# Shaping a minibinder against RaiA

RaiA is a bacterial ribosome-associated translation inhibitor. The site considered here spans a loop (Phe8 to Thr11), the helix after it (Thr13 to Arg21), a strand bearing Tyr46, and a patch from Asp67 to Lys70.

Target sequence: MRITARNFELTETLREYISKRLGHLNRYSDHIIDSEIILIEERGQYKGEMIVKVKGRTIKAETKDNDVLKVVDELKDIVIRELKKYEEKLKDHRR

The binder is a helical protein of 82 residues that meets RaiA mainly through its third helix.

Starting sequence: SEAEERKRKLAELAEELKTASEEDPEATYQRFVSELKALERQYRAAGEEDEEFEREFALTLQKALTAYRRAMKRQQARRRAQ

Predicted complex (target, then binder):
């Protein structure tokens, strides 16, 4: 997963933790082509945007929190929900 | 246990970081980072999976290095003004 930090420096330890936290998305879909997360610090708050490209669609989530790891966790939950919906739609289409 | 000692040491470092002096930020924050990295090595050597520890460690190290960078910028600005 590609991780971009804007307006703050992301430590390698935090980058590794985020990568590990988000590294299990493939459990929810075998159709992931690309994934990235963009974290932006603004006045003591963090905005996060997560973009997951799957076959035929792009899933995008965003949220804000003053705790950067809560941003990551919320983005993960949103994307997992959307991946599950995508996979169920693929099964219905094949029928 | 060794796991409880690591958690106690991490919490101690996080608390000390809140009141750390910025008069000599290179020495101060190099100590914090060195102790945190030693603690990480102990954790990895133990072969444990403790999500709470990993979360707090990553956040604490991030805070230490962010504070260091901010303090170094302020010190450099003061030196140029003098």

All structures and outcomes here come from computation, not from experiment. Each step alters the parent sequence, meaning the best design so far, and is compared with it. Substituted residues belong to the binder, and the partners they contact belong to the target.

## 1. Positions 55 and 66

Arg55 rests on target Tyr17 and Leu69 and pairs with Asp73, while Thr66 has no steady partner. What follows from changing arginine 55 to methionine and threonine 66 to asparagine?

Computed binding goes up sharply, and this becomes the parent sequence. Met55 keeps the packing without the salt bridge, and Asn66 hydrogen-bonds to Tyr46. That bond may help, but the two effects cannot be separated.

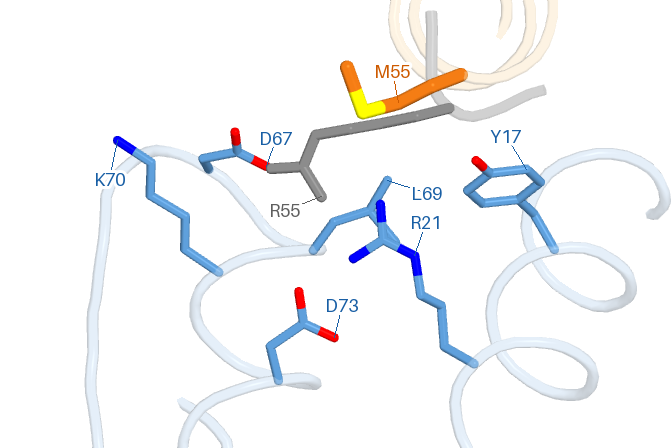
Arginine 55 to methionine, with the old side chain gray, the new one orange, and target residues including Tyr17, Leu69 and Asp73 blue. These views use one predicted model apiece and draw its polar contacts as dashes; some don't hold up in repeat predictions, and the text doesn't count them.

## 2. Position 65

Leu65 lies against target Glu9 and Thr11. How does changing leucine 65 to valine fare?

Predicted affinity decreases. The shorter valine reaches only Thr11, which may account for the loss here.

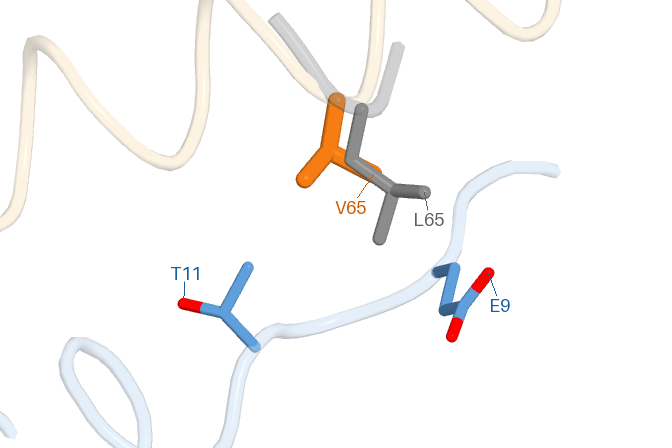
Leucine 65 to valine, beside target Glu9 and Thr11.

## 3. Position 62

Gln62 nestles against target Phe8, Leu10, Thr11 and Leu14, hydrogen-bonding to the Thr11 side chain and the backbone of Glu9 and Thr11. What does changing glutamine 62 to isoleucine do?

The modelled interaction gets much weaker, and no reliable bound arrangement emerges. Isoleucine cannot make those hydrogen bonds, which probably anchor the helix.

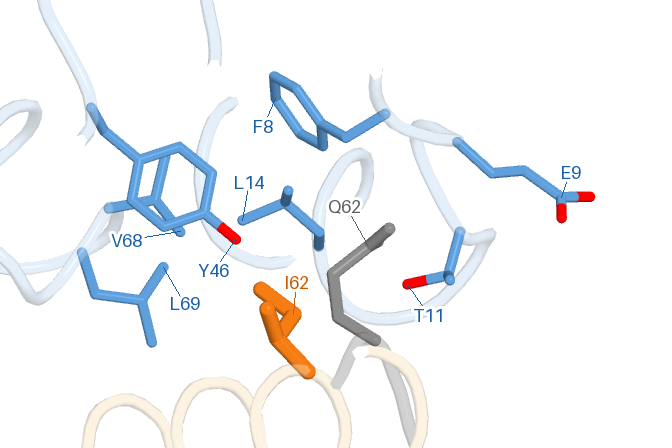
Glutamine 62 to isoleucine, near target Phe8, Glu9, Thr11 and Leu14.

## 4. Position 57

Phe57 leans on target Thr13. What happens on changing phenylalanine 57 to tryptophan?

Predicted binding is weaker. Tryptophan only grazes Thr13, suggesting that the larger ring fits poorly, although binder Ala58 picks up contact with Tyr17.

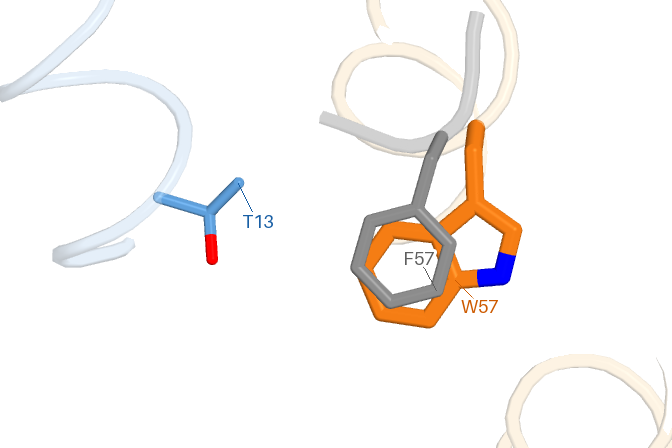
Phenylalanine 57 to tryptophan, beside target Thr13.

## 5. Positions 51, 58, 65 and 69

Glu51 hydrogen-bonds to target Tyr17, Ala58 touches Leu14, Leu65 meets Glu9 and Thr11, and Arg69 pairs with Glu9. What comes of changing glutamate 51 to valine, alanine 58 to asparagine, leucine 65 to glutamine and arginine 69 to asparagine?

Computed binding goes down steeply, leaving the binder's placement uncertain. Removing two polar links and crowding Leu14 could each contribute.

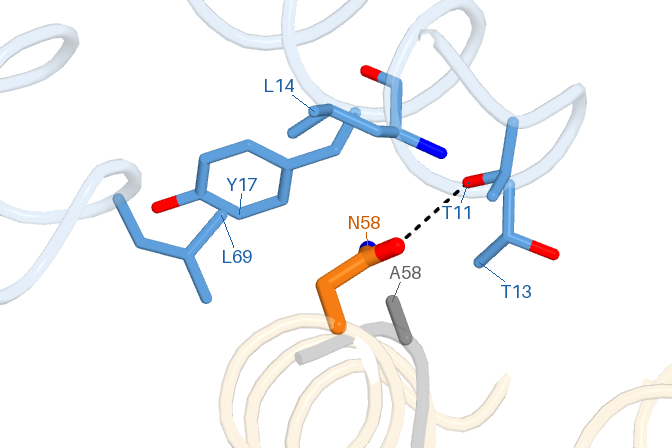
Alanine 58 to asparagine, near target Thr13, Leu14 and Tyr17.

## 6. Position 65

With Leu65 against target Glu9 and Thr11, what is the effect of changing leucine 65 to phenylalanine?

Predicted affinity decreases greatly. The ring touches the same residues, so the contacts do not explain the drop. Its bulk may be awkward here.

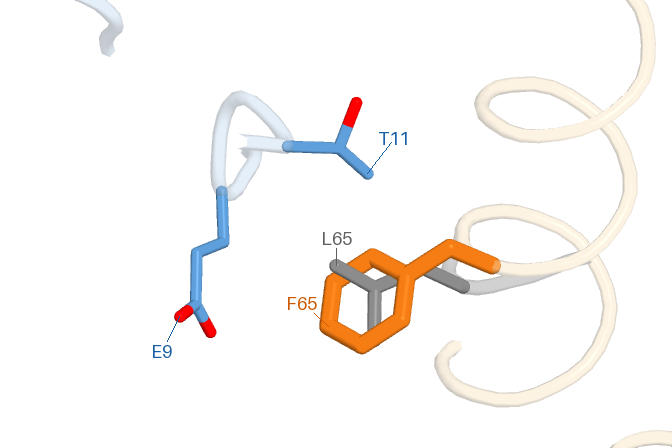
Leucine 65 to phenylalanine, beside target Glu9 and Thr11.

## 7. Positions 57, 61, 62 and 66

Phe57 and Leu61 rest on target Thr13, Gln62 grips the loop, and Asn66 bonds to Tyr46. What results from changing phenylalanine 57 to isoleucine, leucine 61 to phenylalanine, glutamine 62 to arginine and asparagine 66 to serine?

Predicted binding is far weaker, with no trustworthy model of the complex. Given step 3, losing Gln62 is a likely contributor.

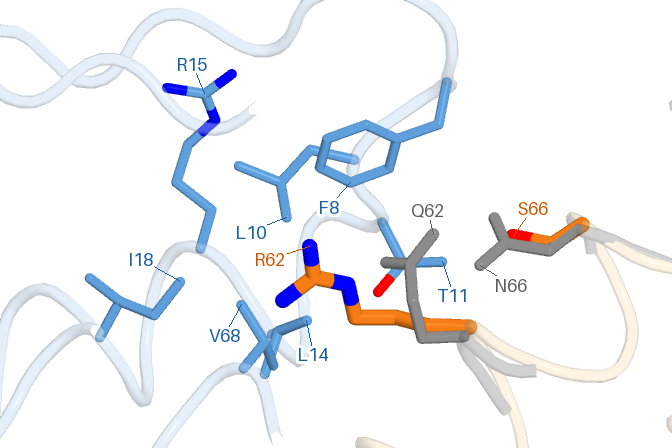
Glutamine 62 to arginine and asparagine 66 to serine, laid onto the earlier pose near target Phe8, Thr11 and Leu14.

## 8. Positions 61 and 73

Leu61 sits on target Thr13, and Lys73 brushes Asn7. How does the design respond to changing leucine 61 to tyrosine and lysine 73 to methionine?

The modelled interaction gets much weaker. Tyr61 only skims Thr11 and Thr13, and Met73 has no steady partner. Poorer packing at 61 is a plausible cause, though not an isolated one.

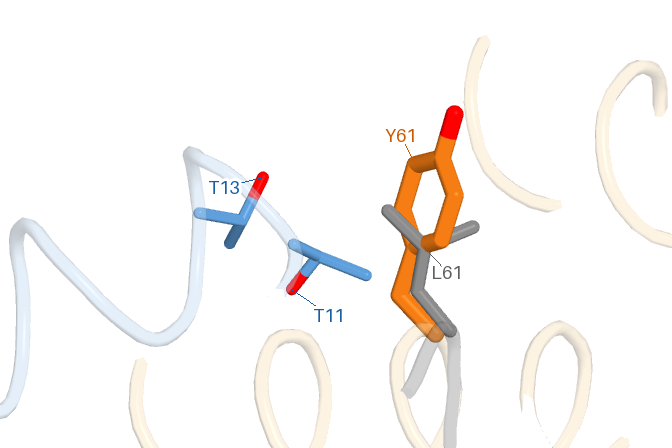
Leucine 61 to tyrosine, beside target Thr11 and Thr13.

## 9. Position 29

Tyr29, in the second helix, makes no lasting target contact. Does changing tyrosine 29 to lysine matter?

Computed binding goes up, giving a new parent sequence. Lys29 makes no lasting contact either, so the effect is presumably indirect. Binder Ala58, Leu59 and Lys63 gain contacts with Tyr17, Asp67 and the backbone of target Asn66, respectively, while Phe57 and Leu65 loosen.

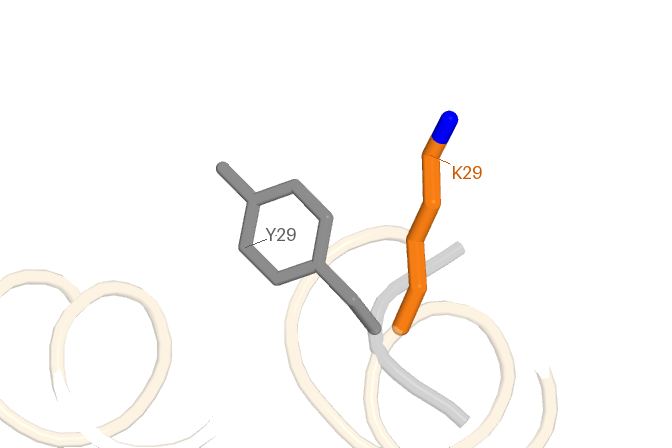
Tyrosine 29 to lysine, with the old binder laid onto the new pose and no target residue close enough to draw.

## 10. Position 65

Leu65 now just brushes target Thr11. What does changing leucine 65 to valine do in this setting?

Predicted affinity decreases. Valine packs against both Glu9 and Thr11, so its reach cannot explain this result. Elsewhere some contacts form, while those to Leu10, Asn66 and Asp67 disappear.

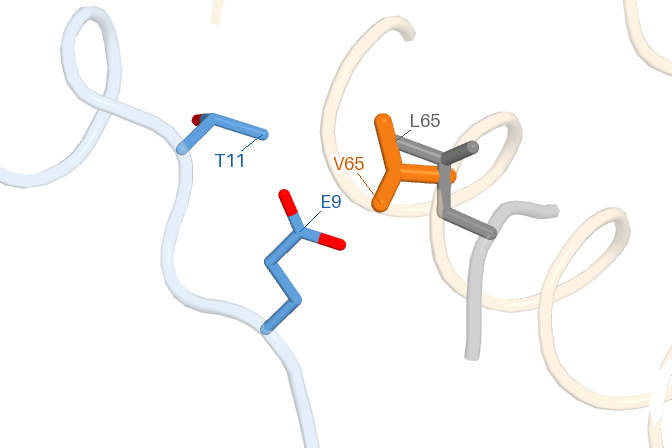
Leucine 65 to valine, next to target Glu9 and Thr11.

## 11. Positions 19, 51, 55 and 65

Thr19 and Glu51 have no steady partners, Met55 rests on target Leu69, and Leu65 brushes Thr11. What follows from changing threonine 19 to glycine, glutamate 51 to aspartate, methionine 55 to arginine and leucine 65 to valine?

The modelled interaction gets stronger, and all four enter the parent sequence. Asp51 packs and hydrogen-bonds with Tyr17 and pairs with Lys20, as binder Glu54 also pairs with Lys20. Arg55 covers Tyr17 and Leu69 and bridges to Asp67, despite lying near the like-charged Arg21. Val65 meets Glu9 and Thr11, while Gly19 has no steady contact. The new charge pairs may outweigh valine's earlier cost, but no single substitution can take the credit.

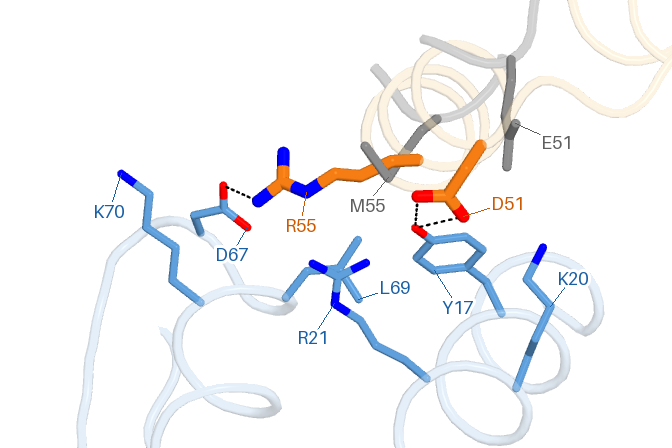
Methionine 55 to arginine and glutamate 51 to aspartate, near target Tyr17, Lys20, Asp67 and Leu69.

## 12. Positions 51 and 54

Asp51 and Glu54 both touch target Tyr17 and pair with Lys20. What happens on changing aspartate 51 to isoleucine and glutamate 54 to valine?

Predicted binding is much weaker. Neither new residue holds a contact, probably because hydrocarbon side chains offer nothing to the lysine's positive charge.

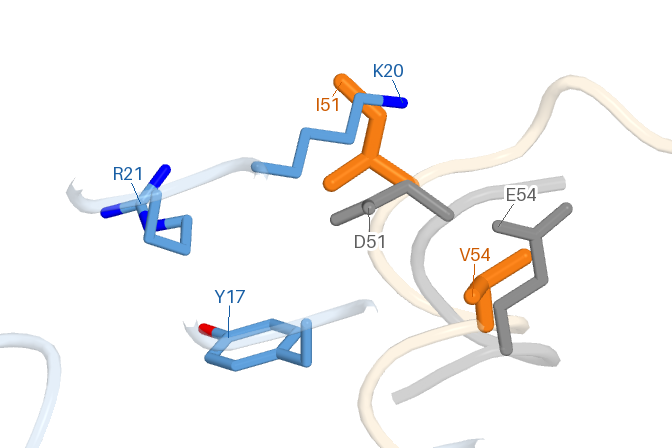
Aspartate 51 to isoleucine and glutamate 54 to valine, near target Tyr17, Lys20 and Arg21.

## 13. Positions 40 and 54

Glu40 hydrogen-bonds to target Thr13, and Glu54 meets Tyr17 and Lys20. What comes of changing glutamate 40 to lysine and glutamate 54 to histidine?

Computed binding goes down markedly. Lys40 scarcely reaches Thr13, and His54 keeps Tyr17 but not the salt bridge. Binder Arg69 also lets go of Glu9. The lost polar links likely share the blame.

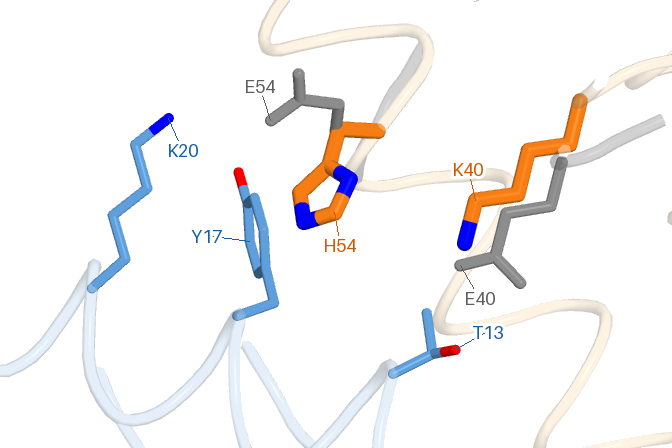
Glutamate 54 to histidine and glutamate 40 to lysine, near target Thr13, Tyr17 and Lys20.

## 14. Positions 40, 57, 59 and 66

Glu40 and Phe57 contact target Thr13, Leu59 lies on Asp67 and Leu69, and Asn66 bonds to Tyr46. What results from changing glutamate 40 to aspartate, phenylalanine 57 to methionine, leucine 59 to methionine and asparagine 66 to glycine?

Predicted affinity decreases substantially. Asp40 and Met57 only graze Thr13, Met59 shifts from Asp67 to Val68, and Gly66 loses Tyr46. Two hydrogen bonds vanish, and glycine may also destabilize the helix.

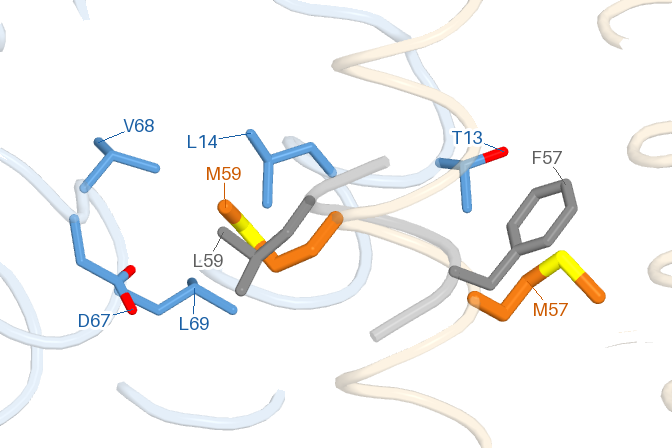
Leucine 59 to methionine and phenylalanine 57 to methionine, near target Thr13, Asp67, Val68 and Leu69.

## 15. Positions 62 and 65

Gln62 hydrogen-bonds to the target loop, and Val65 touches Glu9 and Thr11. How does changing glutamine 62 to leucine and valine 65 to glutamine fare?

The modelled interaction gets far weaker. Leu62 packs against Phe8, Leu14, Tyr46 and Val68, and Gln65 keeps valine's partners. Hydrophobic packing apparently cannot replace the hydrogen bonds at 62, though the second substitution and a lost salt bridge from binder Arg69 may also matter.

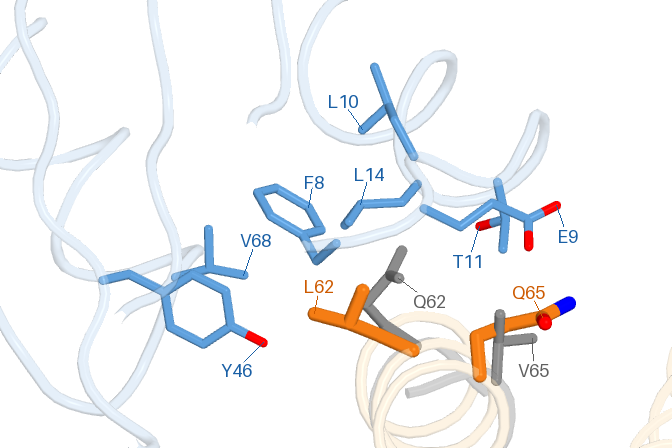
Glutamine 62 to leucine and valine 65 to glutamine, near target Phe8, Glu9, Thr11 and Leu14.

## 16. Positions 34, 51, 65 and 66

Ser34 has no steady partner, Asp51 holds target Tyr17 and Lys20, Val65 meets Glu9 and Thr11, and Asn66 bonds to Tyr46. What is the effect of changing serine 34 to alanine, aspartate 51 to glutamate, valine 65 to isoleucine and asparagine 66 to valine?

Predicted binding is much weaker. The longer Glu51 pairs with Arg21 instead, Ile65 keeps only Thr11, Val66 loses Tyr46, and Ala34 stays uninvolved. The missing bonds at 51 and 66 are plausible causes.

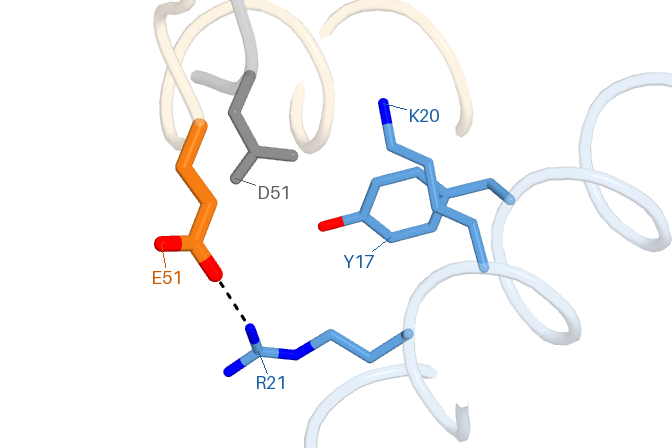
Aspartate 51 to glutamate, near target Tyr17, Lys20 and Arg21.

## 17. Position 40

Glu40 accepts a hydrogen bond from target Thr13. What does changing glutamate 40 to arginine do?

Computed binding goes down sharply. Arginine hardly touches Thr13, and the salt bridges from binder Glu54 and Arg69 disappear too. Glutamate may help seat the whole interface, and since aspartate also missed Thr13, length seems to matter alongside charge.

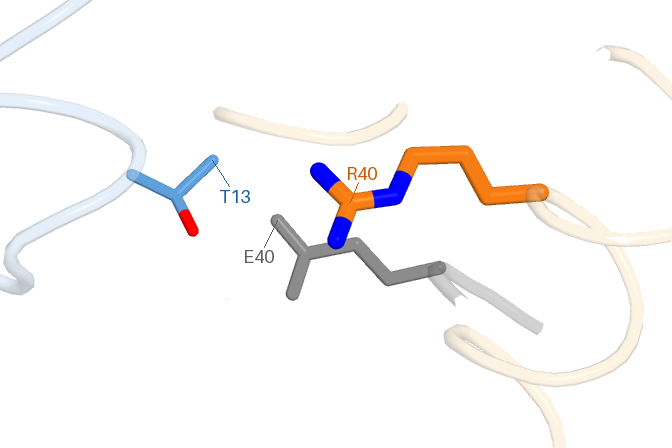
Glutamate 40 to arginine, beside target Thr13.

## 18. Position 61

Leu61 rests on target Thr13. What happens on changing leucine 61 to glutamine?

Predicted affinity decreases. Glutamine hydrogen-bonds to Thr13 and packs against Thr11, but an exposed hydrogen bond competes with water and may be worth less than leucine's nonpolar fit.

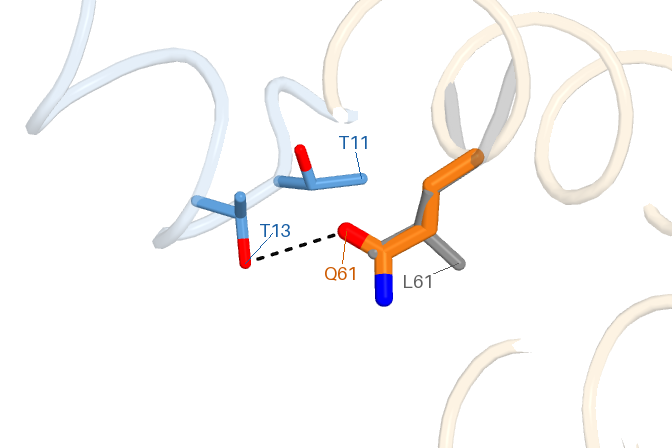
Leucine 61 to glutamine, beside target Thr11 and Thr13.

## What the predictions favor

The best design comes from step 11, with a confidently modelled interface and much stronger predicted binding than the start. It carries Gly19, Lys29, Asp51, Val65 and Asn66, with Arg55 restored.

Final sequence: SEAEERKRKLAELAEELKGASEEDPEATKQRFVSELKALERQYRAAGEEDDEFEREFALTLQKAVNAYRRAMKRQQARRRAQ

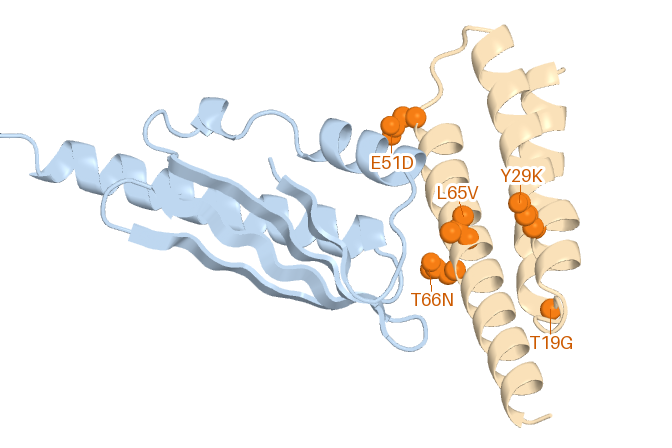
The final complex, with the target pale blue, the binder pale orange, and side chains that differ from the start as orange spheres.

The predictions favor glutamine at binder position 62, hydrogen-bonding to the target loop. Around target Thr13 they favor glutamate at 40, phenylalanine at 57 and leucine at 61, each supported by a single substitution.

Evidence from combined substitutions points to acids at 51 and 54 facing Tyr17 and Lys20, asparagine at 66 for Tyr46, and arginine at 69 for Glu9. Binder Ala58 fits against Leu14, while Leu59 and the long side chain at 55 cover Leu69. Position 65 suits a modest aliphatic residue, with valine succeeding only alongside other changes.

The predictions argue against larger aromatic rings at 57, 61 and 65, positive charge at 40, and hydrophobic replacements for the polar contacts at 51, 54, 62 and 66.